User: My target is an archaeal fibronectin-binding domain-containing protein, possibly just one domain: MTLEEVGSMAEELRRLPGPYEILELRDGETAILRIVSWERGSIVIHPRYPGAPPEKEIPVLRVHVPETVKPYPPRYWDITAKTLQAQLLPLLTEPGYENYEYVITAHGVAPRKRFTLERRPL
My starting design is a 90-residue minibinder: SRRSDLRELLKKLRELARRVKNKAVVKRAREQIAEIEQIARDPVLSNEQWSRIIDAGIDAVEGLGKANDDVANDPLIREIFELIRAITLA

Folding the sequences together gives this model.
């Protein structure tokens, strides 16, 4: 690389959307979420496992959260786990969903990771 | 895995730092490497911790890579950028 190319590559990497917008829960870890809005969408990931495609588009449930839940921007989490999306989406489509706290606990490790989901009034 | 990519990132950053003669540049890069090492002591890293690692890694490779033309041409520069990209997009 030239000196200019080093600087350009660094700036390119700084602009990438990081996987740290993805909600990650370890075995036994609990997230307590206040959800102020939500939307469905997709993201492009770059899986690293052997035989993985170079890019993969996956469906996500994006949940917007206050600063008390995520103290740095962007103020959202992308939920990628299909089973968690299936559990949460019916609750988020109800009027008044924003009046609950959502308590999400992960159990196990991939590929058998599963979640328990509780909600409680604010 | 992100964790194995992180270990390889640190290994290559240390190697690159050894190839740079400018003391001030090396000192700054070693501070950034030490920050990554400190964060990496946690066996499970939060998204905020990964963000700090990524930022420090980018700053380190950019600082070292801009030391002079010979360092910018070192193949380690591209290898390090590729690892940071993989960690960012994982």
């Amino acid at each position: 690389m030239t000196l200019e190319e080093v600087g350009s590559m660094a700036e390119e990497l700084r602009r990438l959307p990081g996987p740290y917008e993805i909600l990650e829960l370890r075995d036994g870890e609990t997230a307590i979420l206040r959800i102020v809005s939500w939307e469905r969408g997709s993201i492009v990931i770059h899986p690293r496992y052997p035989g993985a495609p170079p890019e993969k588009e996956i469906p996500v449930l994006r949940v917007h959260v206050p600063e008390t839940v995520k103290p740095y921007p962007p103020r959202y989490w992308d939920i990628t786990a299909k089973t968690l999306q299936a559990q949460l989406l019916p609750l988020l489509t109800e009027p008044g969903y924003e009046n609950y706290e959502y308590v999400i606990t992960a159990h196990g490790v991939a590929p058998r990771k599963r979640f328990t989901l509780e909600r409680r009034p604010l | 895995s992100r964790r194995s990519d992180l270990r390889e990132l640190l290994k290559k950053l240390r190697e690159l730092a050894r190839r740079v003669k400018n003391k001030a540049v090396v000192k700054r890069a070693r501070e950034q490497i030490a920050e990554i090492e400190q964060i990496a002591r946690d066996p499970v890293l939060s998204n905020e911790q990964w963000s700090r690692i990524i930022d420090a890694g980018i700053d380190a490779v950019e600082g070292l890579g801009k030391a002079n033309d010979d360092v910018a041409n070192d193949p380690l520069i591209r290898e390090i950028f590729e690892l940071i990209r993989a960690i960012t997009l994982a």
Where do they meet?

Reply: Binder helices 3 and 5 lie against a target helix and nearby loops. The binder's Ile58 and Phe81 cover target Ala10 and Leu13, while its Asp59 and Glu62 form salt bridges with target Arg14. Every structure and outcome here is computed, without experimental confirmation.

User: Each step changes the incumbent, the best binder so far. Should Glu62→Asp with Arg85→Pro go into affinity maturation?

Reply: No; the pair is predicted to undermine binding, so the starting design stays. Glu62 paired with target Arg14, and Arg85 with target Glu12. The variant cannot be placed reliably, leaving its contacts unknown. Proline may disrupt helix 5, and aspartate has less reach, but neither is tested alone.

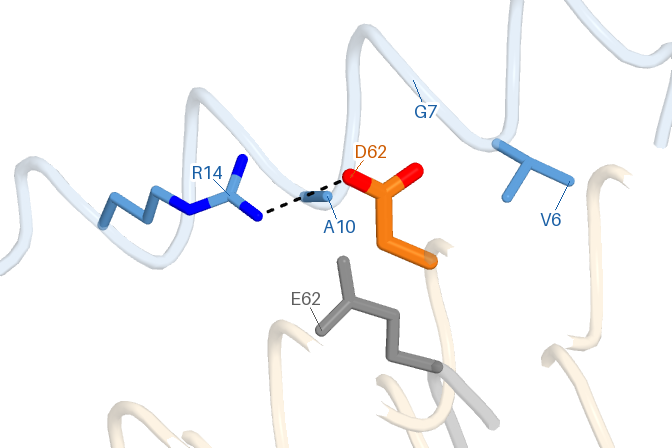
Glu62→Asp near target Ala10 and Arg14, with the old side chain gray, the new one orange and target residues blue. In every panel, a dashed line is a polar contact in that particular model; some don't hold up in repeat predictions, and the text doesn't count them.

User: Briefly: Glu48→Arg plus Ser51→Asn, and binding?

Reply: Predicted binding improves, and both carry forward. In helix 3, Ser51 had no stable partner, whereas Asn51 hydrogen-bonds to the target's Glu21 and Pro19 backbone and rests against its Pro74. Position 48 trades contact with target Tyr72 for a brush with Glu21. The new hydrogen bonds plausibly help, though the credit belongs to the pair.

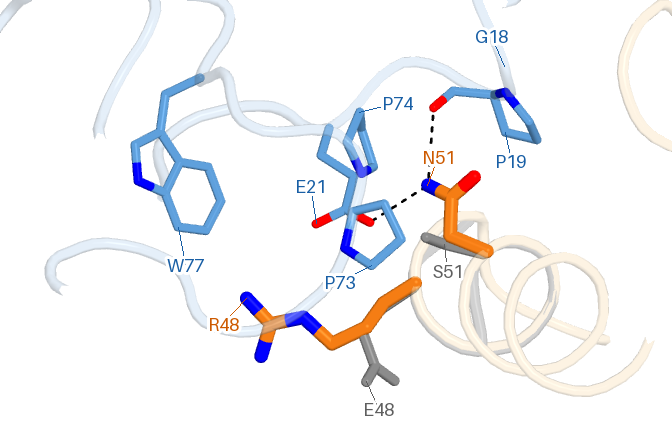
Ser51→Asn and Glu48→Arg, overlaid near target Pro19, Glu21 and Pro74.

User: How should Arg48→Glu with Ile54→Thr rank against the incumbent?

Reply: Below it in predicted binding. Glu48 regains target Tyr72, but the smaller, polar Thr54 gives up isoleucine's contact with target Pro19. Binder Asn51 also loses its hydrogen bond to that proline's backbone, suggesting a looser hold on the loop.

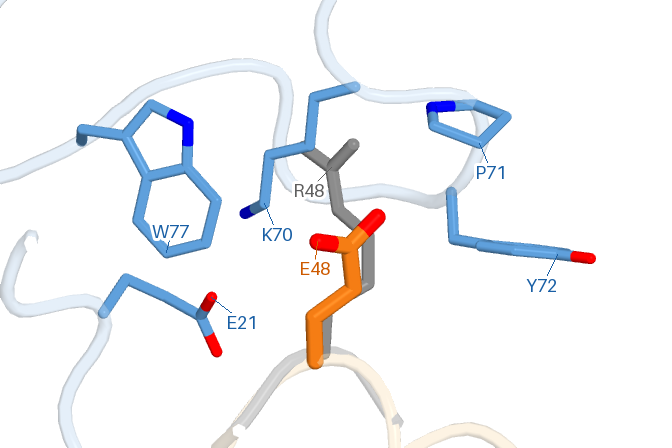
Arg48→Glu, overlaid near target Glu21 and Tyr72.

User: Will the target be bound less tightly after Arg2→Leu, Glu62→Phe and Arg78→Ser?

Reply: Yes, much less tightly, according to the prediction. Phe62 lies against target Gly7 and Ala10 but cannot keep the salt bridge to Arg14. Position 78 retains little contact with target Met1, and position 2 loses its faint touch on target Pro19. Their separate costs are unknown.

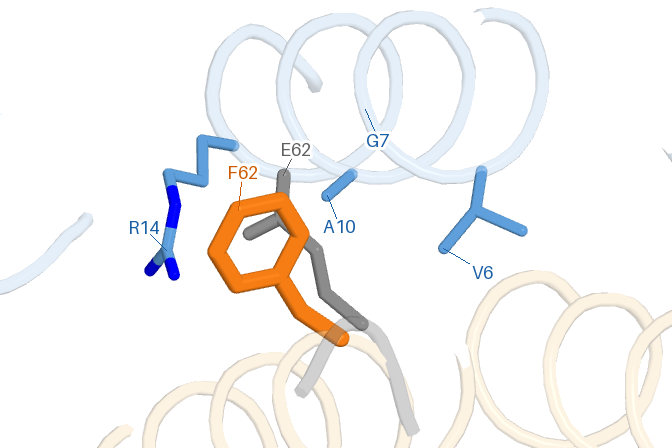
Glu62→Phe beside target Gly7, Ala10 and Arg14.

User: Quick question: does Arg48→Met improve binding?

Reply: No, modelled binding is worse. Arginine only grazed target Glu21, while methionine settles against target Tyr72. A positive, hydrogen-bonding group near that glutamate may be worth more than hydrophobic contact.

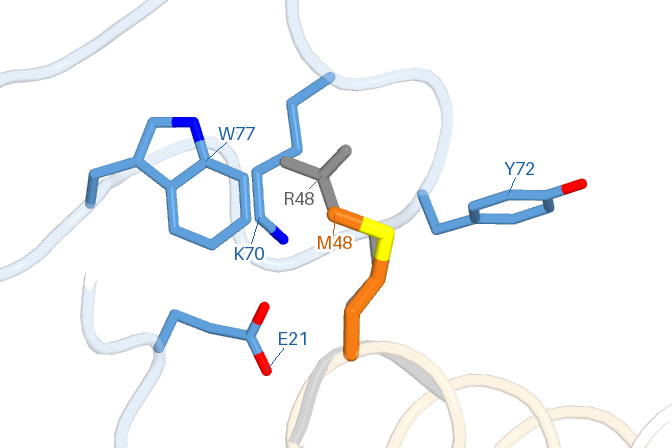
Arg48→Met, overlaid near target Glu21 and Tyr72.

User: Should Leu89→Glu go into affinity maturation?

Reply: It is optional; predicted binding is about the same, and the incumbent keeps leucine. Leu89, at the end of helix 5, leans on target Leu16, which glutamate hardly reaches. That contact appears dispensable.

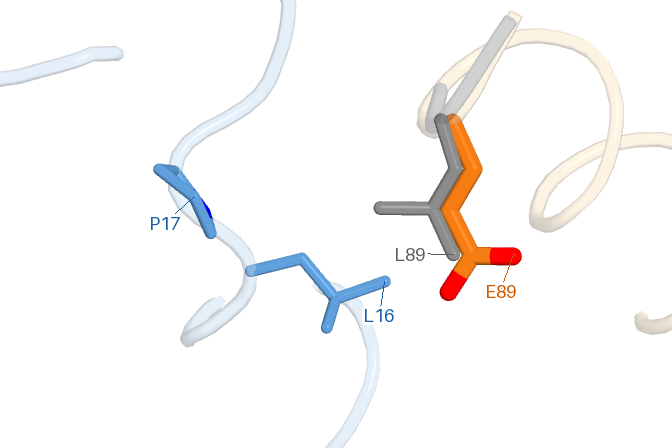
Leu89→Glu beside target Leu16 and Pro17.

User: What does Arg48→Gly do to binding?

Reply: It impairs predicted binding. Arginine's light contact with target Glu21 gives way to faint ones with Glu21 and Tyr72, which explains little. Lost charge or a more flexible helix could be responsible.

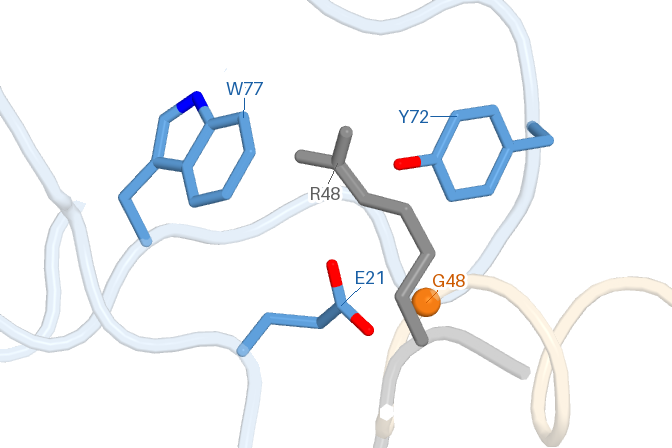
Arg48→Gly near target Glu21, Tyr72 and Trp77.

User: Where does Ile54→Phe with Ile58→Met rank?

Reply: Far below the incumbent in modelled binding. Position 54 switches from target Pro19 to Arg14, while Met58 keeps isoleucine's target partners, Ala10, Leu13 and Arg14. Binder Ile84 loses contact with target Leu13. Both replacements are hydrophobic, so shape may be the problem.

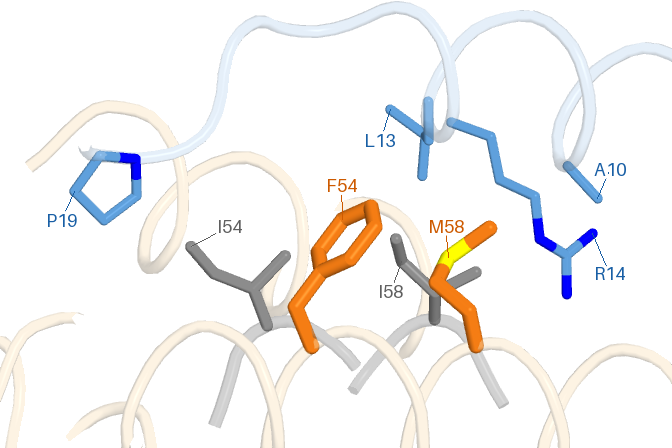
Ile54→Phe and Ile58→Met with target Ala10, Leu13, Arg14 and Pro19.

User: Will Asp59→Gln, Ala72→Tyr and Thr88→Trp loosen binding?

Reply: Yes, weaker binding is expected. Trp88 extends beyond target Leu16 to Gly18 and Pro73. However, Gln59 forfeits the salt bridge to target Arg14, and the binder's new Tyr72 loses alanine's backbone hydrogen bond to target Met1 and contact with Leu3. The added packing apparently cannot compensate.

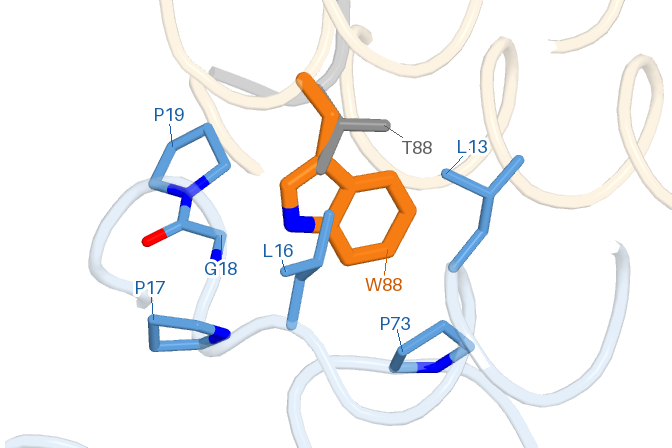
Thr88→Trp near target Leu16, Gly18 and Pro73.

User: Does Asp55→Gly make it bind better?

Reply: Yes, predicted binding goes up, and Gly55 joins the incumbent. Aspartate sat against target Pro73, which glycine only skims, and binder Asn51 now reaches target Tyr72. Removing the side chain may let helix 3 settle against this loop. In this design, binder Arg48 also makes a salt bridge with target Glu21 and a hydrogen bond with Tyr72.

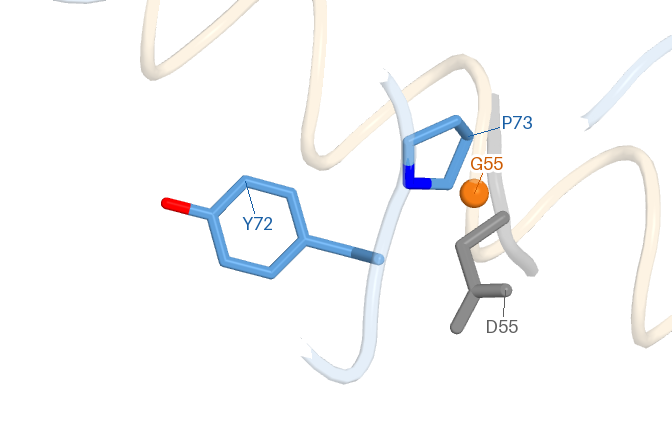
Asp55→Gly beside target Tyr72 and Pro73.

User: Should Arg48→Phe, Ala72→Phe and Arg85→Phe go into affinity maturation?

Reply: No; together they are predicted to undermine binding severely. The binder shifts, with Phe48 leaving target Glu21 and Tyr72 for a hydrophobic patch around Leu23 and Trp77. Binder Asn47 and Asn51 lose their hydrogen bonds to the target backbone. Phe72 keeps the backbone bond to target Met1, while Phe85 exchanges the bridge to target Glu12 for contact with Leu16.

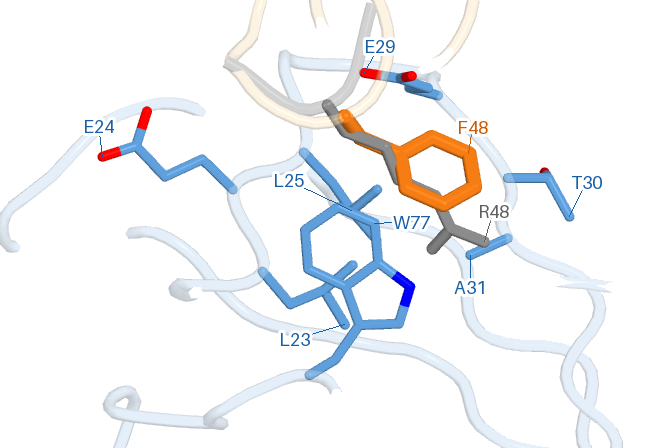
Arg48→Phe, overlaid near target Leu23, Leu25, Ala31 and Trp77.

User: Briefly: Arg85→Tyr and binding?

Reply: Essentially no predicted effect, so Arg85 stays. Tyrosine loses the salt bridge to target Glu12 but keeps Leu13 and adds Leu16. Either the packing compensates or the bridge contributes little.

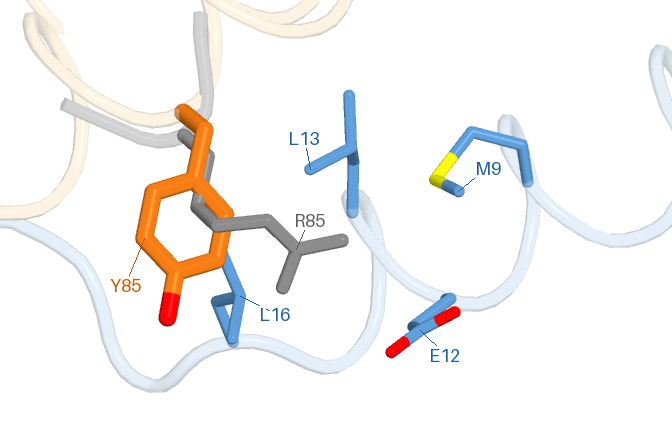
Arg85→Tyr beside target Glu12, Leu13 and Leu16.

User: How should Asn51→Arg rank?

Reply: Far below the incumbent in computed binding. Asparagine nestled among target Pro19, Tyr72, Pro73 and Pro74, hydrogen-bonding to the Pro19 backbone and Glu21. Arginine replaces all that with a salt bridge to Glu21. This niche seems to need a compact polar group more than an opposite charge.

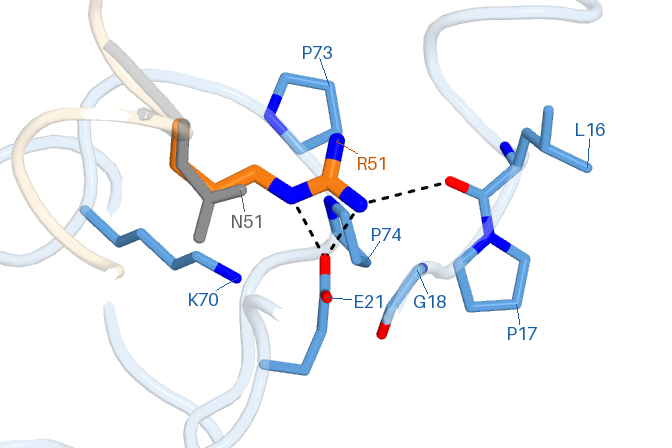
Asn51→Arg, overlaid near target Glu21, Pro73 and Pro74.

User: Will the target be held less tightly after Arg48→Tyr, Asn51→Tyr and Ala72→Ile?

Reply: Yes, far less tightly in the prediction. The binder repositions, and both sites on helix 3 abandon target Glu21. Tyr48 meets target Leu25 and Ala31, while Tyr51 hydrogen-bonds to the backbone of target Val69 and Lys70. Ile72 preserves the backbone bond to target Met1. The rings may be too bulky for the original arrangement.

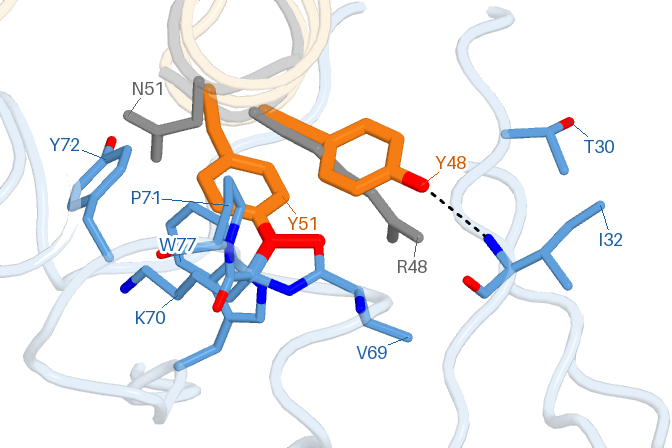
Arg48→Tyr and Asn51→Tyr, overlaid near target Val69, Lys70 and Trp77.

User: Quick question: do Ile58→Phe and Gly65→Leu improve binding?

Reply: No, predicted binding is much worse. Phe58 touches the same target residues as isoleucine, and Leu65 presses on target Val6, which glycine only brushed. Yet binder Asp59 loses its bridge to target Arg14, and Glu62 its contact with target Ala10. Extra bulk may wedge helix 3 away.

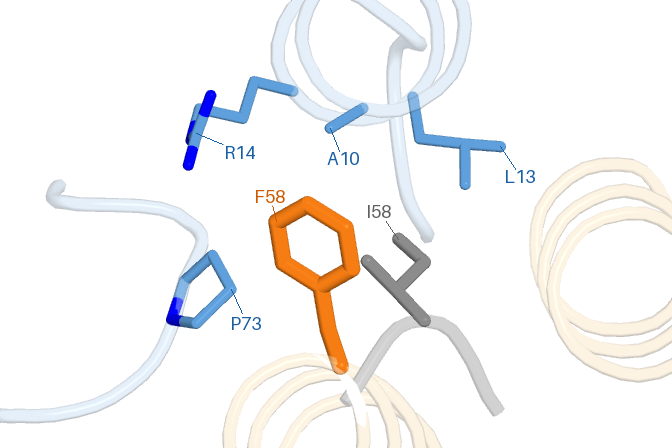
Ile58→Phe beside target Ala10, Leu13 and Arg14.

User: Should Arg48→Leu, Asp59→Asn and Thr88→Leu be taken forward?

Reply: No; modelled binding falls sharply. Leu48 leaves target Glu21 and Tyr72 for Glu29 and Ala31, and Asn59 reduces the salt bridge with target Arg14 to a hydrogen bond. Leu88 keeps target Leu16 and adds Tyr72, but binder Asn47 and Asn51 lose their bonds to the target backbone.

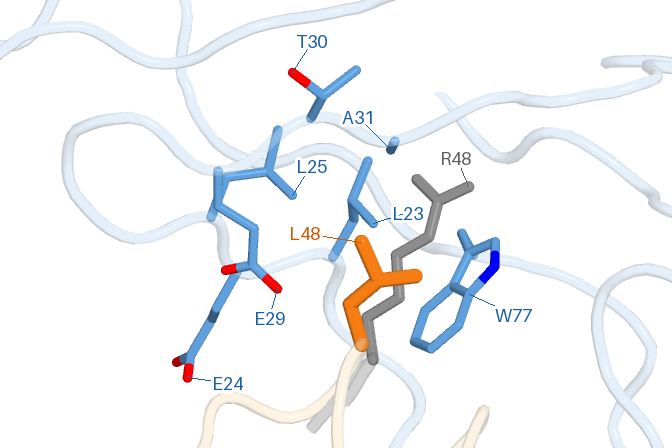
Arg48→Leu, overlaid near target Glu29 and Ala31.

User: Briefly: Lys21→Thr, Arg48→Asn and Ile84→Val, and binding?

Reply: Predicted binding improves, and all three carry forward. Asn48 lacks arginine's salt bridge but hydrogen-bonds to target Glu21 and Tyr72, and binder Asn51 gains packing against that glutamate. Val84 keeps contact with target Leu13, while binder position 21, in a loop, has no lasting target contact either way. A better polar fit is plausible, but no change is isolated.

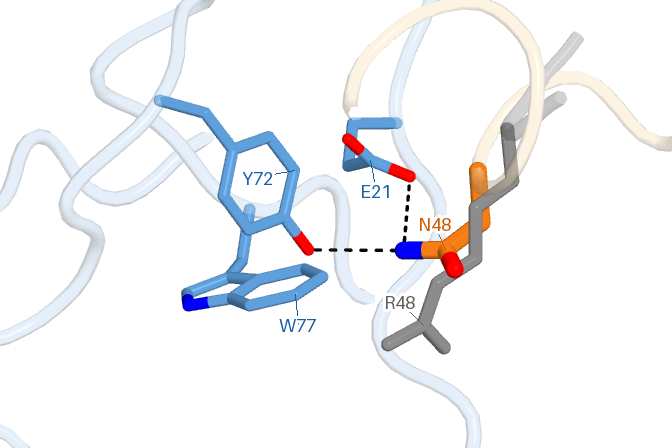
Arg48→Asn near target Glu21, Tyr72 and Trp77.

User: How does Arg85→Trp rank against this incumbent?

Reply: Far below it in predicted binding. Tryptophan still touches target Glu12, Leu13 and Leu16, without the salt bridge. Tyrosine lost that bridge harmlessly, so the contacts do not explain the drop; the larger ring may fit poorly.

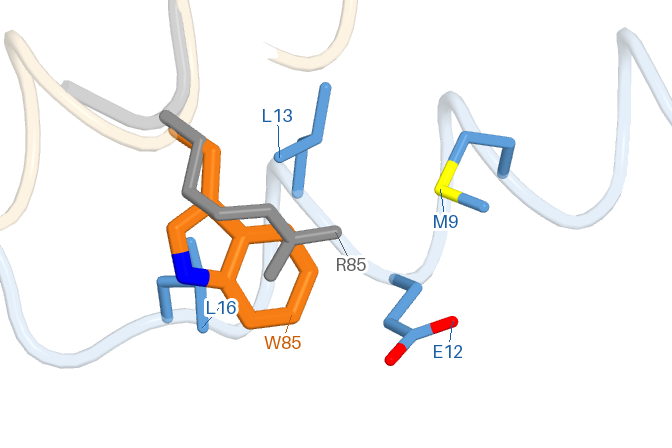
Arg85→Trp beside target Glu12, Leu13 and Leu16.

User: Which design is best overall?

Reply: The one carrying Lys21→Thr, Glu48→Asn, Ser51→Asn, Asp55→Gly and Ile84→Val. It is predicted to bind far better than the start, with a confidently modelled interface.
Its sequence is: SRRSDLRELLKKLRELARRVTNKAVVKRAREQIAEIEQIARDPVLSNNQWNRIIGAGIDAVEGLGKANDDVANDPLIREIFELVRAITLA

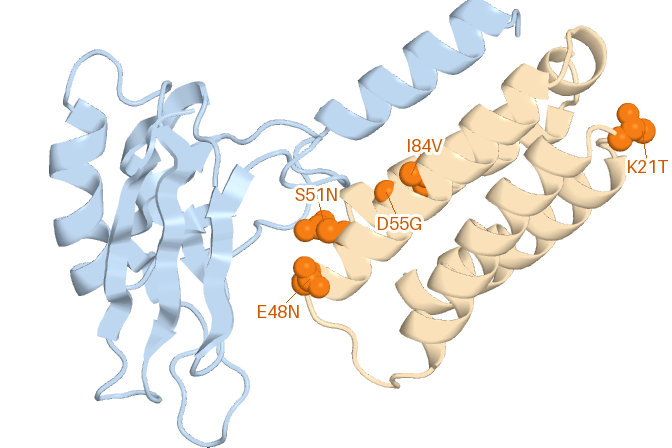
The whole final complex, with the target pale blue, the binder pale orange and side chains that differ from the start as orange spheres.

User: What does this target want from a binder?

Reply: At the target's loops, the predictions favor compact hydrogen-bonding groups: binder Asn47 at the target's Tyr20 backbone, Asn48 at its Glu21 and Tyr72, and especially Asn51 at its Pro19 backbone and Glu21. Nearby, glycine beats aspartate at binder position 55.

Along the target helix, favored designs keep hydrophobic binder Ile58, Phe81 and valine or isoleucine at 84 around target Leu13, with acidic Asp59 and Glu62 facing target Arg14. Those preferences rest on contacts and combined changes, and Phe81 is never varied. Binder position 85 accepts arginine or tyrosine, and 89 tolerates glutamate.

The predictions argue against methionine or glycine at binder position 48, arginine at 51 and tryptophan at 85. Combined changes also caution against other hydrophobic residues at 48, extra bulk at 54, 58 and 65, and removing the acids at 59 and 62.